Student: The target is a phage envelope protein from Legionella, or possibly one domain of it: MKPSTEAIAFIKQSLDGCFNNTIIFPEHVKKLAEMGVIRYEVDLKANHIDYYFNDKTTHREEIALTQTAVNNNFDKESVQKTISAIQQQMIDYPTFLERIVAAGTQKYVVDIIAQQVIYQGMEEQLIEDFPKTEQKQSIPCE

The starting antibody Fv is: VH: QVQLQESGAEVMKPGASVKISCKATGYTLNLNELEWMKQRPGGGLEYIGEIYTRSGKAYYNEKFKGKATFTADTSSNTAYMQLSSLTSEDSAVYYCARKYGNDYYWGQGTTLTVSS VL: DIELTQSPATLSVTPGDSVSLSCRASQSVGNFLHWYQQKSHEPPRLLIKYVNTLMSGIPSRFSGSGSGTDFTLSINSVETEDFGMYFCGQVVDLPKTFGGGTKLEIK

Here is the predicted structure of the unmutated complex.
Amino acid sequence: MKPSTEAIAFIKQSLDGCFNNTIIFPEHVKKLAEMGVIRYEVDLKANHIDYYFNDKTTHREEIALTQTAVNNNFDKESVQKTISAIQQQMIDYPTFLERIVAAGTQKYVVDIIAQQVIYQGMEEQLIEDFPKTEQKQSIPCE
Amino acid sequence: QVQLQESGAEVMKPGASVKISCKATGYTLNLNELEWMKQRPGGGLEYIGEIYTRSGKAYYNEKFKGKATFTADTSSNTAYMQLSSLTSEDSAVYYCARKYGNDYYWGQGTTLTVSS
Amino acid sequence: DIELTQSPATLSVTPGDSVSLSCRASQSVGNFLHWYQQKSHEPPRLLIKYVNTLMSGIPSRFSGSGSGTDFTLSINSVETEDFGMYFCGQVVDLPKTFGGGTKLEIK
Repeated sequence: MKPSTEAIAFIKQSLDGCFNNTIIFPEHVKKLAEMGVIRYEVDLKANHIDYYFNDKTTHREEIALTQTAVNNNFDKESVQKTISAIQQQMIDYPTFLERIVAAGTQKYVVDIIAQQVIYQGMEEQLIEDFPKTEQKQSIPCE
Repeated sequence: QVQLQESGAEVMKPGASVKISCKATGYTLNLNELEWMKQRPGGGLEYIGEIYTRSGKAYYNEKFKGKATFTADTSSNTAYMQLSSLTSEDSAVYYCARKYGNDYYWGQGTTLTVSS
Repeated sequence: DIELTQSPATLSVTPGDSVSLSCRASQSVGNFLHWYQQKSHEPPRLLIKYVNTLMSGIPSRFSGSGSGTDFTLSINSVETEDFGMYFCGQVVDLPKTFGGGTKLEIK
């Protein structure tokens, strides 16, 4: 069983918005959840994104995410600083990808149900909760 | 072809202000940060700060707060740095620079001479 | 601010020699260290990003290594076009900072 053509078109449009800074992370996640996505996984070594739906179907987007080589040492502090930088709008999403790869991230998982992002290195990981919304914030797709 | 073109060399008196421009061609300014650097005689490089040109949000190195002010005009694809209350310590070459795609571009540099 | 200390300040070599330039950070910068080359009367250019990723068009005789606080730029068989200034720069913390530079000159 495949996701609907509408869901796939929405994913492509939303992802393009992330790369050109026309969509922020909460908006991206909201649109994906409305289409039934429960998580997605960004594989920074293989340069693709897998979307998992609540009906157990999947969809893959192939994307050229970064040319920076993945470091085998996972540096949690550097990843945390990179997350802070994109949340403060000091870097764009392509730069965010470059930096987390340089910091040793091989894959990250956006778990929409648990409201967490899991940054995975070779043998370590960093778990970050979704940004809390006490005040209005503009946060580019992380 | 992406290029950053800075305004020409300036000779200024102490106490004056100067505005250095950095015009981008081959891409739009509104998507990336643009950085400003100072290079003294003798080769030392200092980071002044950066502007995220779409939002106008800026970061200033504490050493340059009150000295430098960044602005951008996306309609003319041009960023600006104003230096105020010039002293001889401000004599240097000033560069704008930015990341675009997988490459990093520098302006040609603007030489500022502050003398009596 | 993170201080970057480059050594040696000047390196005099003959074309064909292999050389290494050192950059030491006052605290860990992870892999967020870049190398820049500057020839006379030119702006700097980015040579290597994130320790060891060569920028497009940079010859393979250049390489980088290190992590954390100690970094090395290596040039295998220096060519005449390689003479000039070399700077390291960190992008982990604001303000971004640069080393004082190493001048590579002909012996």

Where do they meet?

Tutor: Binder residues are marked VH or VL and numbered sequentially along each chain; unmarked residues are the target's. VH CDR-H2 covers Q88 and the loop holding Q89 and M90. On a nearby helix, E98 forms salt bridges with VH K99 and VL K49, while VL Y50 and VL F32 lie against R99 and A102. VL D93 pairs with K81. All the structures are computed, and every verdict on binding rests on a prediction of the interface, not a measurement.

Student: What does VL G30A/Y50M do?

Tutor: Predicted affinity falls sharply, and no reliable pose emerges. In the parent, our best design so far, VL G30 only grazes D75 and S78, but VL Y50 in CDR-L2 hydrogen-bonds to E98 and rests against T68, E98, R99 and A102. Methionine has neither ring nor hydroxyl, a plausible cause, though the alanine may contribute.

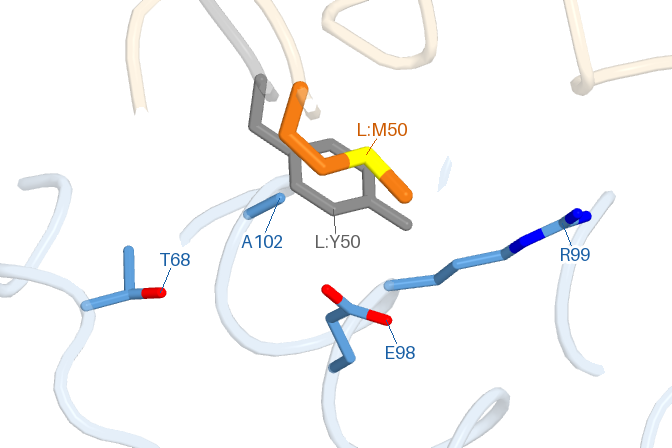
VL Y50M beside T68, E98, R99 and A102, with the old side chain gray, the new one orange and target residues blue. Only one of the repeated predictions is pictured each time, with dashes for its possible hydrogen bonds; the text follows the consensus of the predictions, so the two can differ.

Student: And VH R54F with VL V91K?

Tutor: The variant underperforms in silico. The old residues only brush the target, VH R54 at N21 and T22, VL V91 at R99, and neither replacement holds a contact. The pose shifts, giving VH E33 a salt bridge to R99 but taking VH Y59 off M90. Perhaps lysine is unwelcome near the positive R99.

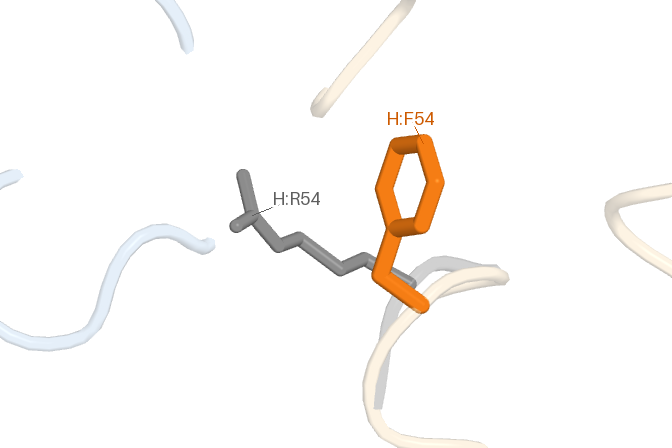
VH R54F, with the old binder laid onto the new pose and no target residue close enough to draw.

Student: What about VH N32D/R54K with VL K49H/D93W?

Tutor: The predicted effect is strongly negative, leaving no trustworthy pose. The VH positions contribute little contact in the parent. The VL mutations remove the charges that pair framework residue VL K49 with E98 and VL D93 with K81, which may explain the loss.

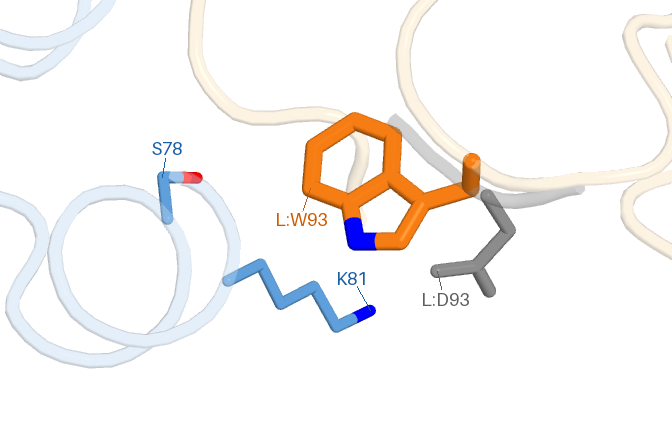
VL D93W near S78 and K81, with the variant laid onto the parent's pose.

Student: How does VL F32L/L94Y fare?

Tutor: It comes out ahead in the prediction and becomes the parent. In CDR-L1, VL L32 keeps R99 but gives up the phenylalanine's contacts with S78, A102 and A103. In CDR-L3, VL L94 hardly reaches M90, whereas tyrosine packs against it and hydrogen-bonds to R99. Nearby, VL V92 settles against S78. A ring with a polar tip seems suited to bridging methionine and arginine, although the two mutations share the credit.

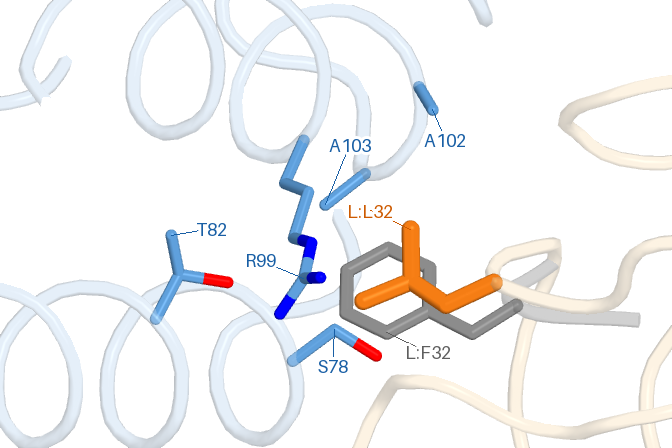
VL F32L among S78, T82, R99, A102 and A103.

Student: What happens with VH Y52F/N102G?

Tutor: Predicted affinity is essentially unchanged, so the parent stays. VH F52 extends the tyrosine's contact with Q89 to M90, I91 and D92. However, glycine in CDR-H3 loosens the contact with T66, and VH K57 loses its hydrogen bond to the Q88 backbone. Gains and losses may cancel.

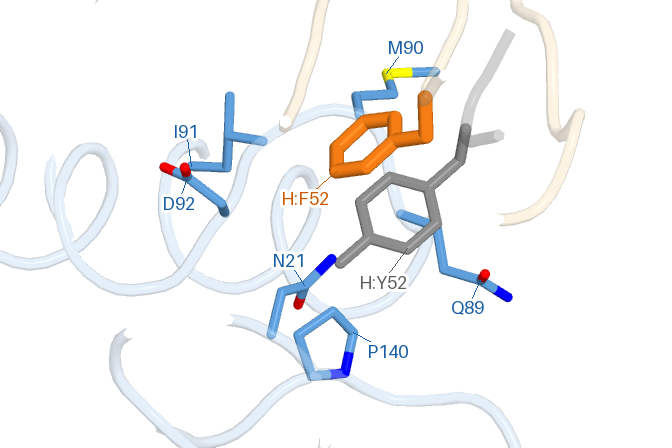
VH Y52F with Q89, M90, I91 and D92.

Student: And VH K57V/G101L?

Tutor: That is predicted to destabilize the complex severely. VH K57 reaches the Q88 backbone and lies along Q89; valine, short and unable to donate a side-chain hydrogen bond, just skims Q89. VH N32 also loses its bond to D92. Neither residue at VH 101 makes steady contact, but replacing glycine could strain CDR-H3.

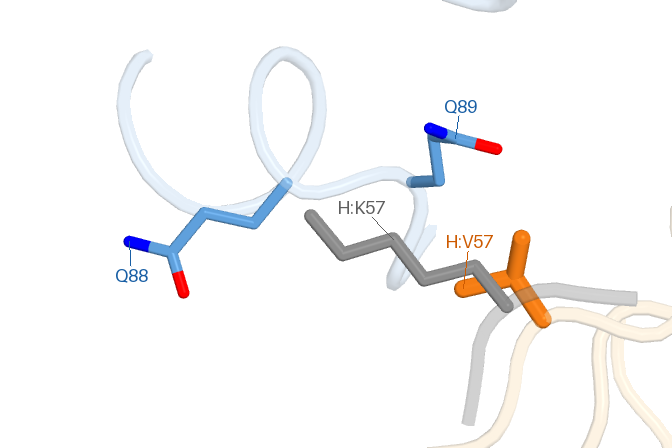
VH K57V next to Q88 and Q89.

Student: What about VH E33Q with VL V29T/Y50R/Y94F?

Tutor: It falls far behind in the prediction, without a dependable pose. Glutamine should ease the repulsion between VH E33 and D92, and VL V29 is peripheral. But VL Y94F removes the hydroxyl that bonds to R99, and VL Y50R puts a positive charge in place of a ring beside that same arginine. Either could be costly.

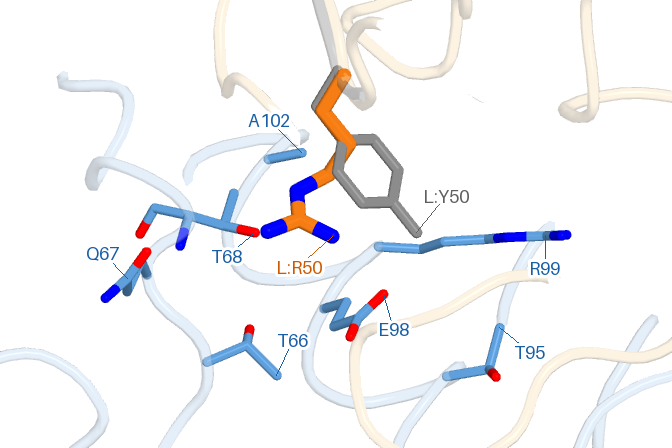
VL Y50R near T68, E98, R99 and A102, with the variant laid onto the parent's pose.

Student: How about VH E33H/K99Y/N102G with VL N31A?

Tutor: Predicted affinity rises, and all four mutations carry into the new parent. In CDR-H1, VH E33 bonds to the D92 backbone but sits near that residue's negative charge. Histidine avoids the repulsion, bonds to the Q89 backbone and lies against M90, I91 and D92. VH Y99 trades the salt bridge with E98 for a hydrogen bond, and packs against T95 and E98. VH G102 gives up T66, and VL A31 loses the bond to the A102 backbone. The new rings probably drive the gain, though neither is tested alone.

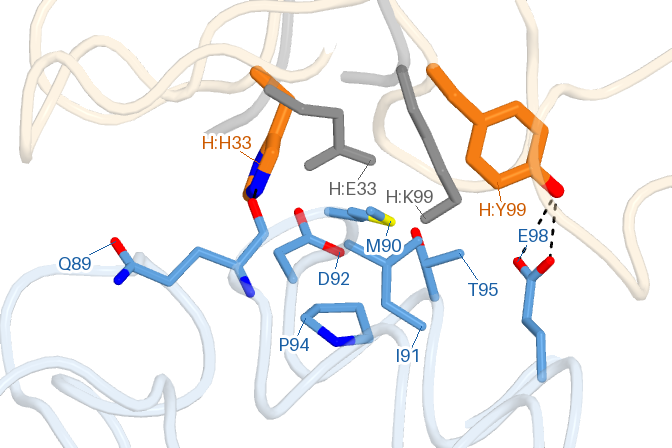
VH E33H/K99Y along Q89, M90, I91, D92, T95 and E98.

Student: What does VH Y52F with VL A31N give?

Tutor: The predicted effect is neutral, and the parent is kept. VH F52 holds Q89 and adds N21, while VL N31 restores the bond to the A102 backbone. That bond and the VH Y52 hydroxyl both look dispensable.

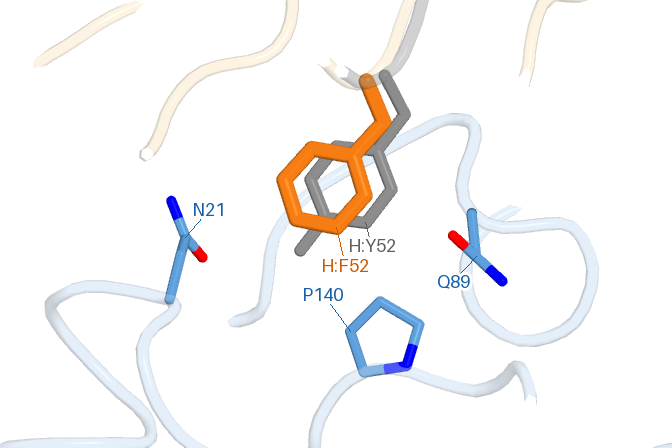
VH Y52F with N21, Q89 and P140.

Student: And VL A31T/Y50R?

Tutor: It underperforms heavily in silico, with no credible pose. VL A31 only grazes N71 and A102, so suspicion falls on losing VL Y50. Arginine could in principle pair with E98, but it may not replace the flat ring against R99 and A102.

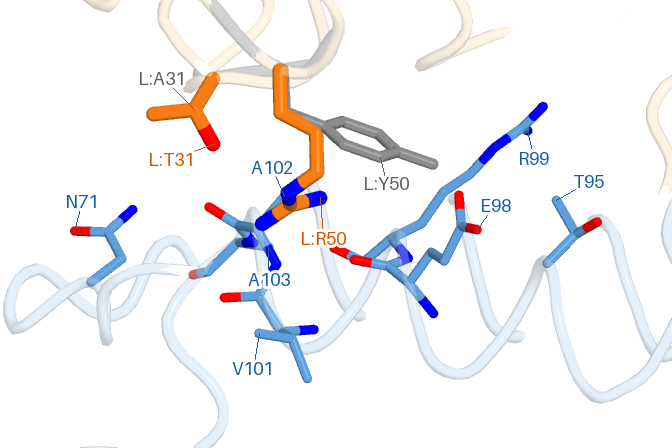
VL A31T/Y50R near N71, E98, R99 and A102, with the variant laid onto the parent's pose.

Student: What about VH Y52I/Y59E with VL V29I/D93L?

Tutor: Predicted affinity falls steeply. VH I52 still meets Q89, VH E59 still meets M90, and VL I29 remains marginal. VL L93 touches K81 but cannot form the salt bridge. VH S55 also loses its bond to Q89, and VH Y99 leaves T95. The missing charge pair may matter, as may placing glutamate against a hydrophobic methionine.

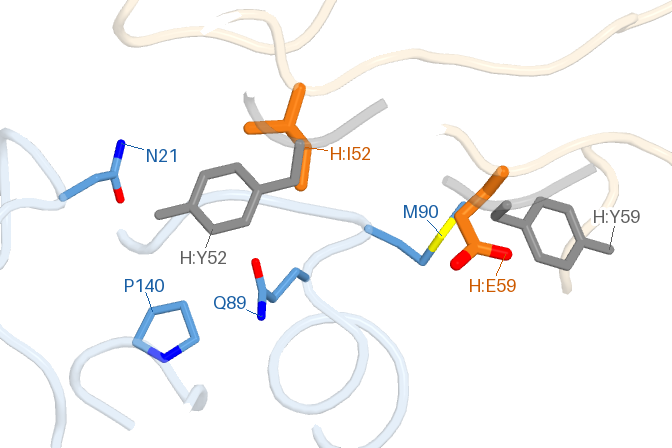
VH Y52I/Y59E beside N21, Q89, M90 and P140.

Student: And VH R54K with VL V92I?

Tutor: It comes out level in the prediction, so the parent remains. Lysine drops the arginine's hydrogen bond to the N21 backbone, and isoleucine covers S78 and K81 as valine does. These positions appear to tolerate conservative swaps.

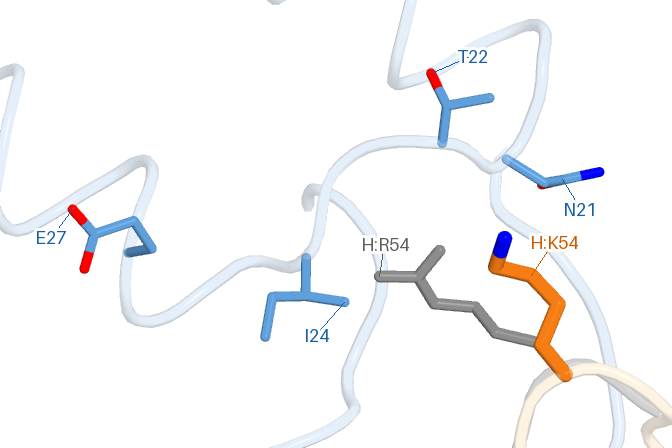
VH R54K near N21, T22, I24 and E27.

Student: How does VH Y52P/R54K/G102A with VL Y50I do?

Tutor: The predicted effect is negative, and large. VL I50 still touches E98 and A102 but loses R99 and the hydrogen bond to E98. VH K54 bonds to the N21 backbone here, and VH A102 stays marginal. VH P52 keeps Q89, yet VH H33 leaves I91 and D92 and VH S55 loses its bond to Q89, so proline may also distort CDR-H2.

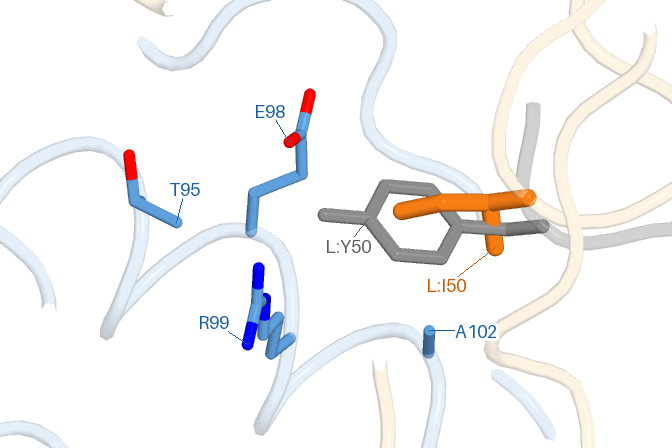
VL Y50I with T95, E98, R99 and A102.

Student: What about VH Y59D with VL Y94L?

Tutor: The pair is predicted to destabilize the complex. VH D59 loses the tyrosine's contact with M90, while VL L94 keeps M90 but cannot bond to R99. VH H33 and VH E50 also come off M90, and new VL contacts with T66 and Q67 apparently fail to compensate. The two tyrosines probably help enclose the methionine.

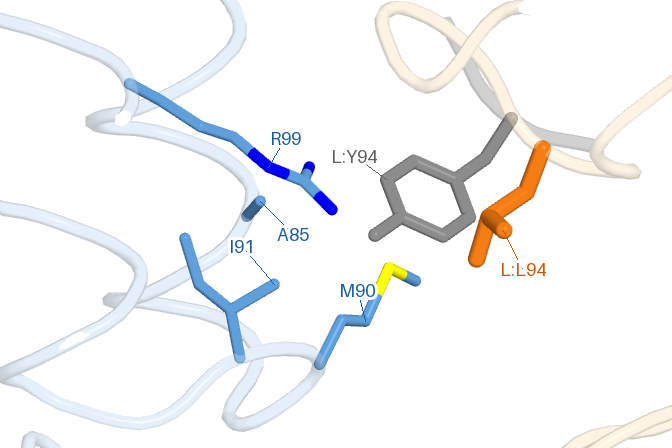
VL Y94L among A85, M90, I91 and R99.

Student: And VH Y52L/G102R with VL G30I/Y94L?

Tutor: It lands far behind in the prediction, and the pose is too uncertain to read. Leucines replace the tyrosine on Q89 and the one bridging M90 and R99. Bulky side chains also replace glycines close to the target, VH G102 by E98 and VL G30 by D75 and S78, so crowding is possible.

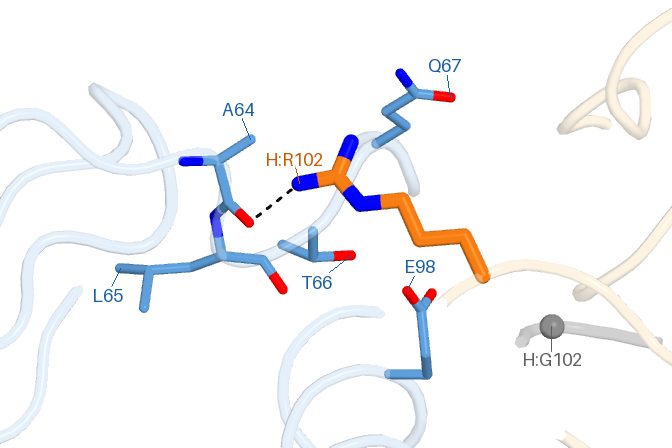
VH G102R near L65, T66, Q67 and E98.

Student: Which design is best overall?

Tutor: The one carrying VH E33H/K99Y/N102G and VL N31A/F32L/L94Y. It far outperforms the start in silico, with a confidently modelled interface. Its sequence is: VH: QVQLQESGAEVMKPGASVKISCKATGYTLNLNHLEWMKQRPGGGLEYIGEIYTRSGKAYYNEKFKGKATFTADTSSNTAYMQLSSLTSEDSAVYYCARYYGGDYYWGQGTTLTVSS VL: DIELTQSPATLSVTPGDSVSLSCRASQSVGALLHWYQQKSHEPPRLLIKYVNTLMSGIPSRFSGSGSGTDFTLSINSVETEDFGMYFCGQVVDYPKTFGGGTKLEIK

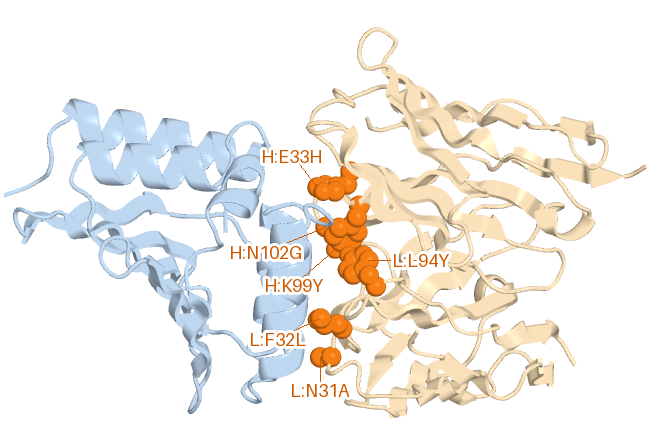
The final complex, with the target pale blue, the binder pale orange and side chains that differ from the start as orange spheres.

Student: So what does this target want from a binder?

Tutor: The predictions favor rings that combine packing with hydrogen bonding. On the helix, that means tyrosines at VL 50 and VH 99, both bonding to E98. Around the Q89 to D92 loop, it means histidine at VH 33, tyrosine at VH 59, tyrosine or phenylalanine at VH 52, and tyrosine at VL 94 linking M90 to R99. They also favor keeping VH K57 for the Q88 backbone, VL K49 for E98 and VL D93 for K81. VL 31, VH 54 and VL 92 allow modest substitutions.

Avoid replacing VL Y50, putting acids against M90, stripping those charged partners or enlarging the glycines near the interface. Each warning is an inference from mutations made in combination.